# Shaping a minibinder against a bacterial PaaI family thioesterase

How does a small protein hold on to a surface crowded with polar and charged groups? Each group it covers gives up water and needs a new partner, while nonpolar side chains need a close fit. That is the problem at this site on a bacterial PaaI family thioesterase, where strands, loops and a bit of helix mix glutamates and lysines with isoleucines and valine.

Target sequence: MAEEKNDMEENSTEIKINVEACPTINTEICGNITETDENKANLQLKITSELISDSEGLAHNGFIYSAGAYVAQVAINKKNTCVIGSRTSFFAPAKIGDIISFEATAKFDNSKKREVLVKAYIREVCVFEGIFYVLVTDEHILKMQKSELAKYQSKKQE

Starting binder, 66 residues: MEITIRIFHIKYKGRDFEVLVVLPAGGSISDDDLMYYLPADSDLSDEEYEAARAAVLARVRERLAQ

Co-folded model of the target and the binder:
């Protein structure tokens, strides 16, 4: 018998990332952040049996949207952030067992209403894209007066 | 909150794999705690990909058990 060679090489490292946005989010549903950088974040979502919508194992796109919104907020990575709008497209279905990789890039902007582009892939196939509008506030949004919030509706702040 | 990620860089049959493990999973590490990537320019068939994935993840589980 020809000798079987171990052709696996390995090493490991540890990194620490700080995720300030959405501190109590359910990562089993919304995905796990895998990288953060200035104006950038990556996330992975595994489609488990809790995320499907029928007996064929079709992933419900609402959960893909939710992961997109989460990673968009982490691209800004501030405690006081809230998605206030989005434009999204779903290009291909996902199914049970799929692992979806999300990449978020926040447009540099000094305003409190930020734009974040999110793209999501299964292996090399883009299955989702969205532009998310993320409001950054000085205090928790539930403590703000409604009249203060109305000035951010659907238009960029000047 | 601070999240610790251990990243395994594994070359298997000439291809690079990354397996990310989110720590601090208490007790056991499940398959849901493992994330893996294959380079974008891979030309593996689905069968080859699944075989490589299985071998790589088995090695990671072995290392995490130590």
């Amino acid at each position: 018998m020809a000798e079987e060679k171990n052709d696996m090489e390995e090493n490991s490292t540890e990194i620490k990332i700080n995720v300030e946005a959405c501190p109590t989010i359910n990562t089993e549903i919304c995905g796990n952040i895998t990288e953060t950088d200035e104006n950038k974040a990556n996330l992975q979502l595994k489609i488990t049996s809790e995320l499907i919508s029928d007996s064929e194992g079709l992933a419900h796109n609402g959960f893909i949207y939710s992961a997109g919104a989460y990673v968009a907020q982490v691209a800004i990575n501030k405690k006081n952030t809230c998605v206030i709008g989005s434009r999204t497209s779903f290009f291909a279905p996902a199914k049970i067992g799929d692992i979806i990789s999300f990449e978020a890039t926040a447009k540099f902007d000094n305003s409190k209403k930020r734009e974040v582009l999110v793209k999501a892939y299964i292996r090399e196939v883009c299955v989702f894209e969205g532009i998310f509008y993320v409001l950054v506030t000085d205090e928790h949004i539930l403590k703000m007066q409604k009249s203060e919030l109305a000035k951010y509706q659907s238009k960029k702040q000047e | 909150m601070e999240i610790t990620i251990r990243i395994f860089h594994i070359k298997y049959k000439g291809r690079d794999f990354e397996v990310l493990v989110v720590l601090p999973a208490g007790g056991s590490i499940s398959d849901d705690d493992l994330m893996y990537y294959l380079p974008a320019d891979s030309d593996l068939s689905d069968e080859e990909y699944e075989a490589a994935r299985a071998a790589v993840l088995a090695r990671v589980r072995e290392r995490l058990a130590q």

All structures and outcomes here are computed, so statements about binding are predictions without experimental backing. Each design adds substitutions to the incumbent, the best design so far, and is compared with it. The starting binder has no reliably predicted placement on the target.

## The binder's strands and the target surface beside them

Design 1, M1K+K11R+D33Q, ranks better than the start and becomes the incumbent. A defined complex appears, with binder K1 and R11, both in the first strand, making backbone hydrogen bonds to target V19 and E9 respectively. Binder Q33, in a loop, has no consistent partner. The substitutions all make the binder more positive, which may suit this acidic surface, but backbone bonds say little about side chains and no single change can take the credit.

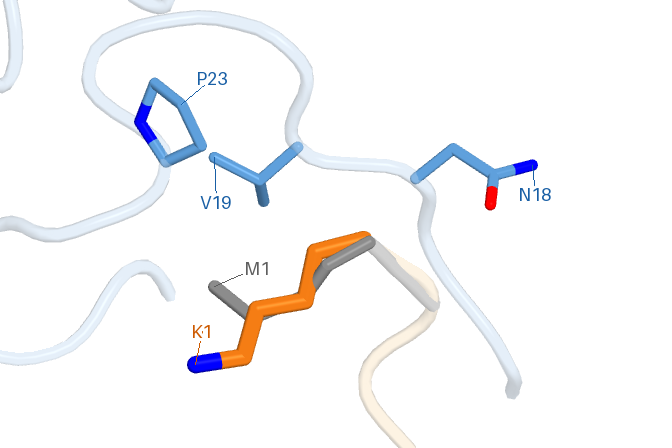
M1K beside target N18, V19 and P23, with the old side chain gray, the new one orange and target residues blue. These views use one predicted model apiece and draw its polar contacts as dashes; the description keeps to bonds found in a majority of the models.

Design 2 makes L20W in the second strand and ranks about the same. Leucine rests against target T34, and the larger tryptophan reaches target I15 as well. Binder D31 also gains a backbone hydrogen bond to target K46. The ring evidently fits, but the added contact brings no advantage here, and the incumbent stays.

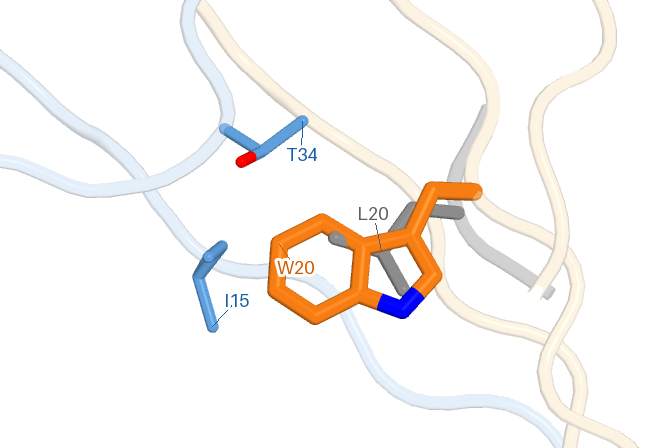
L20W with target I15 and T34.

Design 3, T4S+F8P+K13V, ranks far worse and is dropped. In the incumbent, binder T4 touches target E14 and hydrogen-bonds to target K16, binder F8 lies against target S12, and binder K13 pairs its backbone with target D7. The variant has no dependable pose. Proline is the natural suspect, since it lacks an amide hydrogen and distorts strands, though its effect is not tested separately.

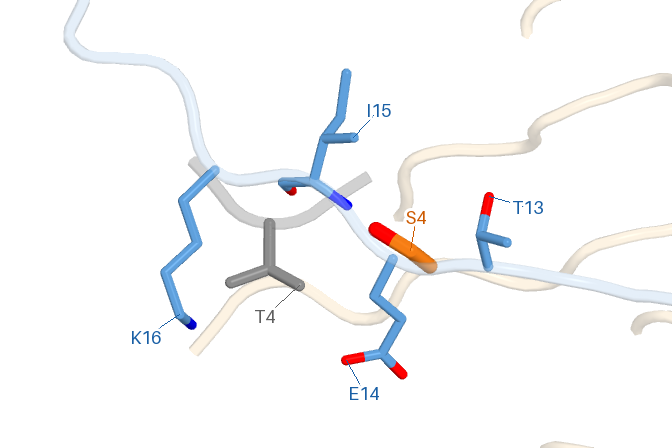
T4S with target T13, E14, I15 and K16, the variant laid onto the earlier design's pose.

With I5L+V22P+D32N, design 4 ranks better and takes over. Binder L5 keeps isoleucine's backbone bond to target I15 and its packing against target I15, I17 and T34. Binder P22, in the second strand, only grazes target N32, where valine made firmer contact.

The clearest chemical change is in the loop. Binder D32 sits close to target E28, acid against acid, whereas the neutral asparagine hydrogen-bonds to E28 and makes a backbone bond with target N32. Binder R6 also gains a salt bridge to target E14. Trading repulsion for a hydrogen bond plausibly explains the improvement, although the substitutions arrive together.

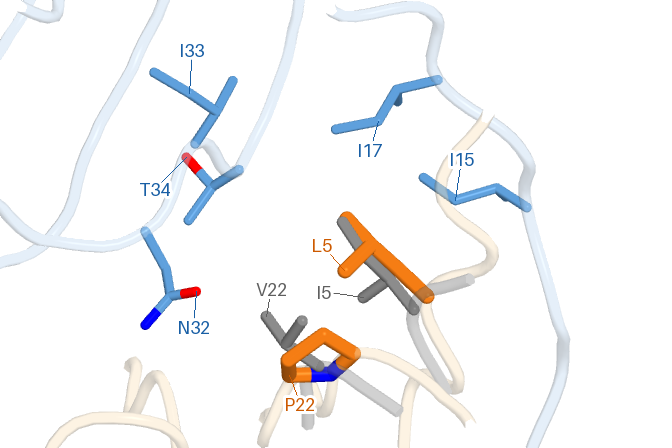
I5L and V22P with target I15, I17, N32, I33 and T34.

## Contacts along the first strand and the helix

Design 5, E2R+I10N+R53S, ranks worse, so design 4 stands. Binder R2 still touches target K16, but glutamate's salt bridge is gone and a positive side chain now neighbors a lysine. Asparagine at binder position 10 gives up isoleucine's nonpolar contact with target M8. In the helix, binder S53 loses arginine's hydrogen bond to the backbone of target G97 and its contact with target I99. Any of these losses could contribute.

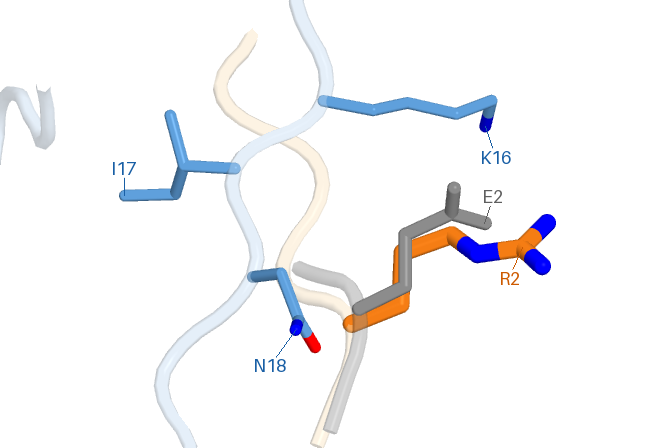
E2R with target K16, I17 and N18.

The conservative I7V of design 6 ranks level with the incumbent and is not kept. Like isoleucine, valine bonds through its backbone to target T13 and leans on target I15. Both are β-branched and comfortable in a strand, so the extra carbon appears dispensable. Nearby, binder R6 swaps its salt bridge to target E14 for a hydrogen bond to target S12, at no evident net cost.

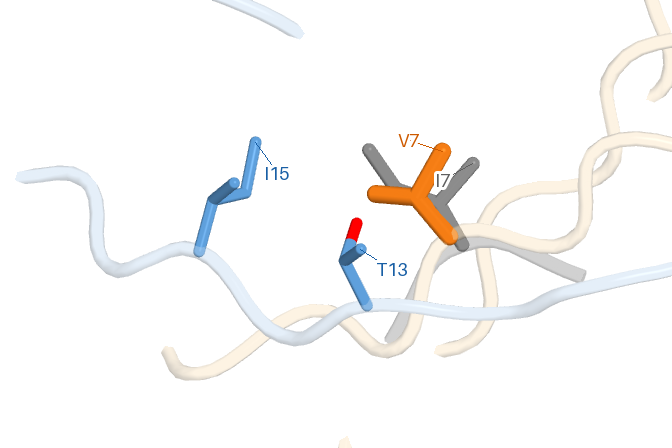
I7V with target T13 and I15.

Design 7 makes R53N alone and ranks about the same, leaving the incumbent in place. The shorter asparagine loses the bond to target G97 and just brushes target I99. Arginine's contacts here therefore seem to count for little, which suggests that design 5 suffers mainly at binder position 2 or 10, although serine itself is not tested alone.

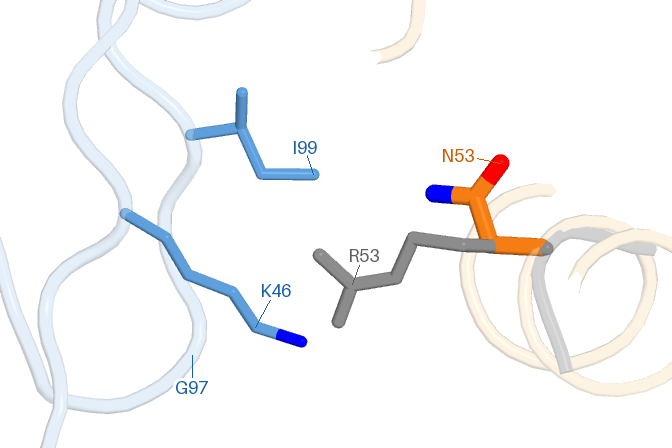
R53N with target K46, G97 and I99.

Design 8, L5K, ranks worse and is set aside. Leucine nestles among target I15, I17 and T34, and with lysine the complex can no longer be predicted with confidence. Lysine could offer the same backbone bond, so the likely trouble is its charged tip, which would shed water in a largely nonpolar patch. Isoleucine and leucine both fit this spot.

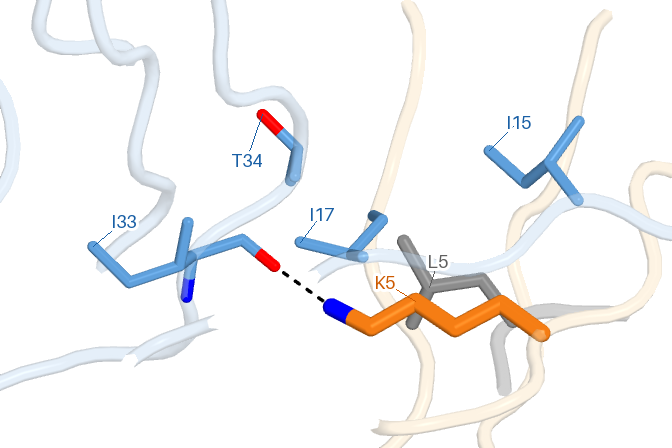
L5K with target I15, I17, I33 and T34.

L5K+Q33S+S45E, design 9, ranks far worse and is also discarded. Again no reliable pose emerges. Besides putting lysine in the nonpolar patch, it shortens binder Q33, which in the incumbent hydrogen-bonds to target T27, E28 and N32. It also adds an acid at binder loop position 45, where serine only skims target R123. The larger drop suggests that the loop changes add harm, without showing which is responsible.

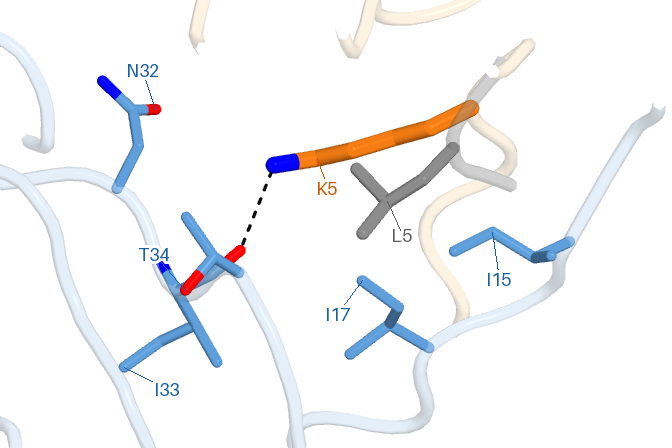
L5K with target I15, I17, N32, I33 and T34.

Design 10 puts R59V into the helix and ranks worse. Arginine lies along target M8 and E10 and forms a salt bridge with E10, while valine retains only the M8 contact. Binder R6 and H9 also lose contacts along the paired strands. A long, positive side chain seems to suit this position because its stem can meet the methionine while its tip meets the acid. R59 stays.

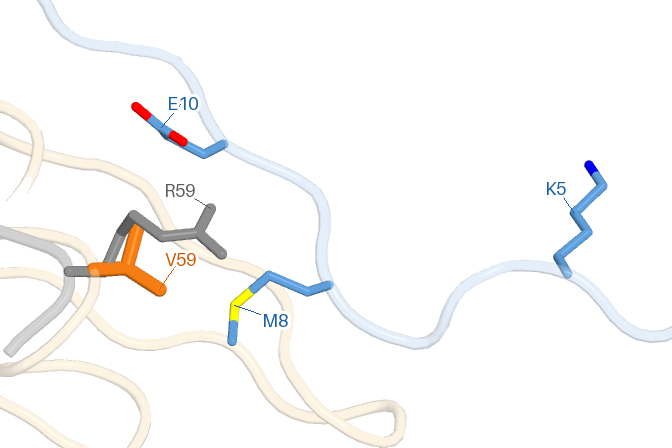
R59V with target K5, M8 and E10.

Design 11, R6G+R53K+R59F, ranks worse and is not carried forward. Glycine removes binder R6's contact with target S12 and its salt bridge to target E14, and may loosen the strand. Binder K53 keeps the bond to target G97 but not the contact with I99. Binder F59 covers both target M8 and E10, yet cannot pair with the charge. This agrees with the valine result, though the glycine could equally be to blame.

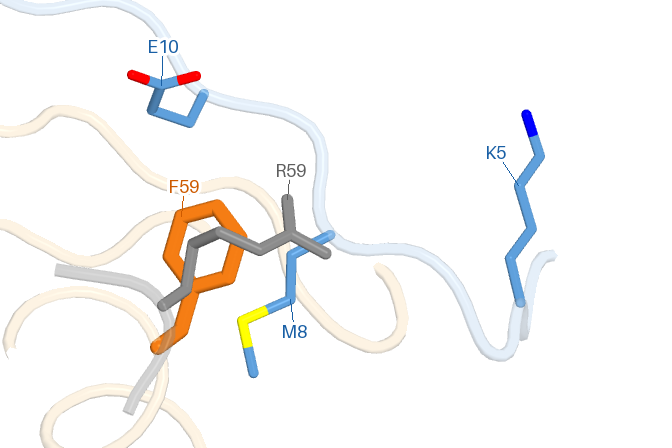
R59F with target K5, M8 and E10.

## The binder's loop and its neighbors

Design 12, R11K+S30D+Q33D, ranks worse, and design 4 remains the incumbent. Binder K11 preserves the backbone bond to target E9 and adds some packing against it. In the loop, binder S30 and Q33 both hydrogen-bond to target E28, but neither aspartate finds a lasting partner, and binder N32 loses its bond to E28 too. Acids probably push this loop away from the glutamate, the reverse of what D32N appears to do.

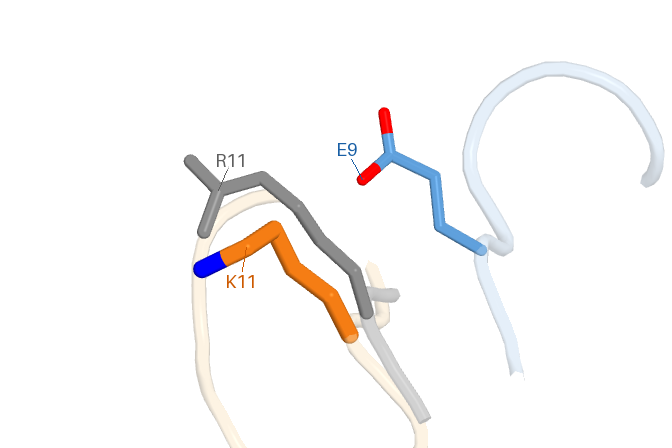
R11K with target E9.

Y36F, design 13, ranks better and becomes the incumbent. Both rings at this loop position sit against target I99, and both residues make a backbone hydrogen bond to target Q44. Removing a hydroxyl with no apparent target partner may suit the nonpolar neighbor. The contacts themselves do not explain the gain, as the only other change is a lost bond from binder Q33 to target E28.

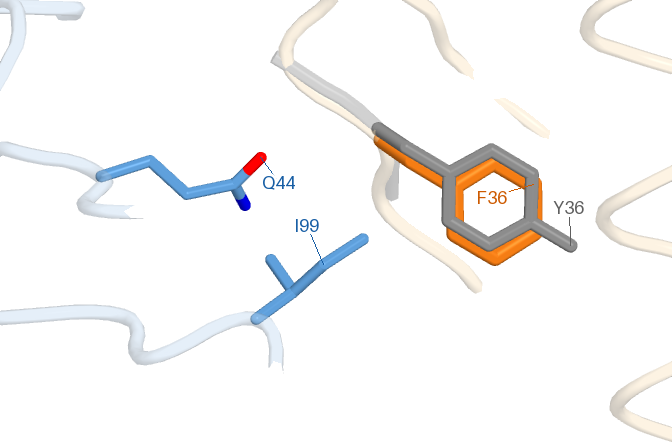
Y36F with target Q44 and I99.

Design 14, L34I, ranks about the same and is not adopted. Binder L34 makes only glancing contact with target Q44, and isoleucine has no regular target contact. Exchanging similar side chains at the fringe of the interface apparently matters little.

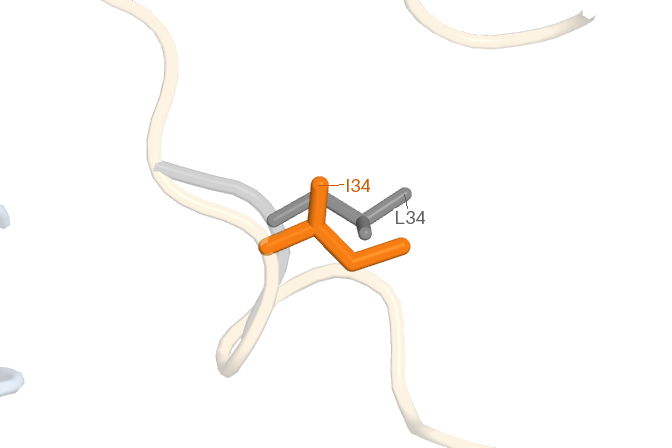
L34I, with no target residue close enough to be drawn.

Design 15, Y37Q, ranks better and replaces the incumbent. Tyrosine hydrogen-bonds to target T34 and presses against target T34 and Q44, whereas glutamine scarcely reaches Q44. Along the strand, binder H9 gains contact with target S12 as binder F8 loses it. The contacts offer no clear reason for the improvement. A smaller, flexible side chain may let the loop settle more easily, but that is conjecture.

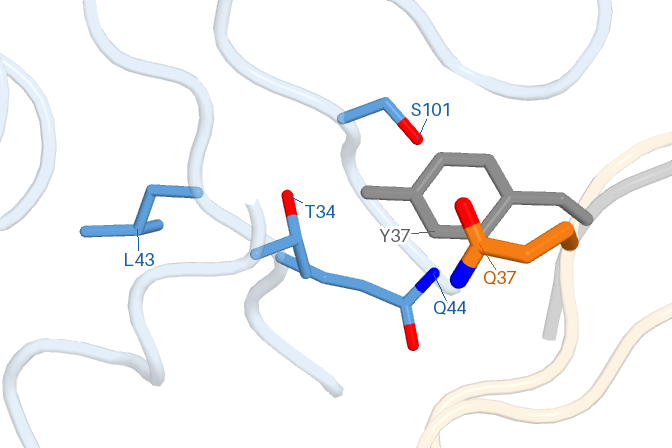
Y37Q with target T34, L43, Q44 and S101.

Design 16, D16N+L20W+L34I, ranks better and is kept. Binder W20 again extends leucine's contact with target T34 to include I15. Binder position 16, in the second strand, has no steady target contact before or after, and binder I34 loses leucine's faint touch on target Q44. Elsewhere, binder N32 gains contact with target T48 and binder Q33 a bond to target T27, while binder D31 loses a salt bridge to target K46.

L20W and L34I each make no difference alone in earlier incumbents. The gain could come from D16N removing a negative charge, from the combination, or from the changed background.

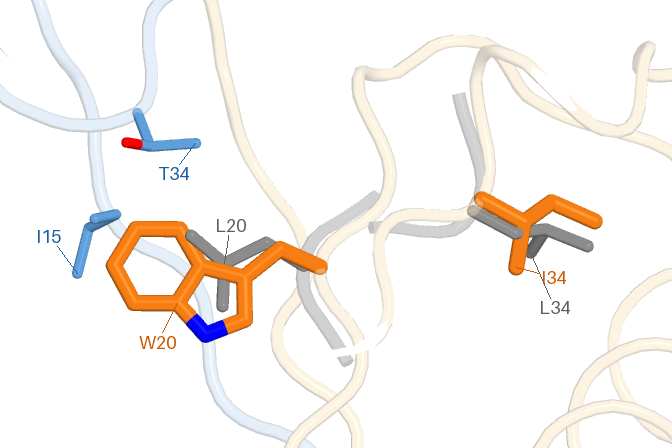
L20W and L34I with target I15 and T34.

## The assembled interface

Design 16 is the best overall, ranking far better than the start with a confidently predicted interface. It carries M1K+I5L+K11R+D16N+L20W+V22P+D32N+D33Q+L34I+Y36F+Y37Q.

Final binder: KEITLRIFHIRYKGRNFEVWVPLPAGGSISDNQIMFQLPADSDLSDEEYEAARAAVLARVRERLAQ

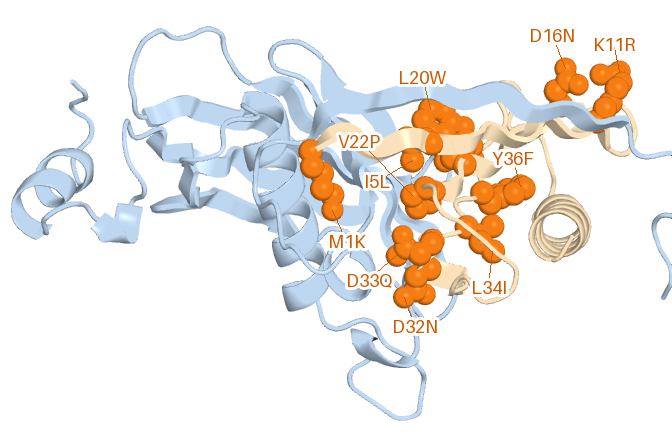
The whole final complex, target pale blue and binder pale orange, with side chains that differ from the start shown as orange spheres.

The predictions favor a binder whose first strand pairs, backbone to backbone, with target E9 through V19. Binder position 5 needs a nonpolar side chain such as leucine or isoleucine against target I15, I17 and T34. Position 7 accepts isoleucine or valine, and position 20 leucine or tryptophan.

Around that core, the models favor complementary charges. Binder R59 with target E10 has the most direct support, while binder E2 with target K16 and binder R6 with target E14 are tested only in combinations. Binder R63 and D46 add salt bridges to target E10 and R123, but their importance is untested, and binder R53 appears replaceable.

In the loop, the predictions favor neutral hydrogen-bond donors at binder positions 30, 32 and 33 facing target E28, phenylalanine at 36 beside target I99, and glutamine over tyrosine at 37. They argue against lysine at position 5, losing the positive charge at 59 and, less directly, acids near target E28 or proline and glycine within the pairing strand.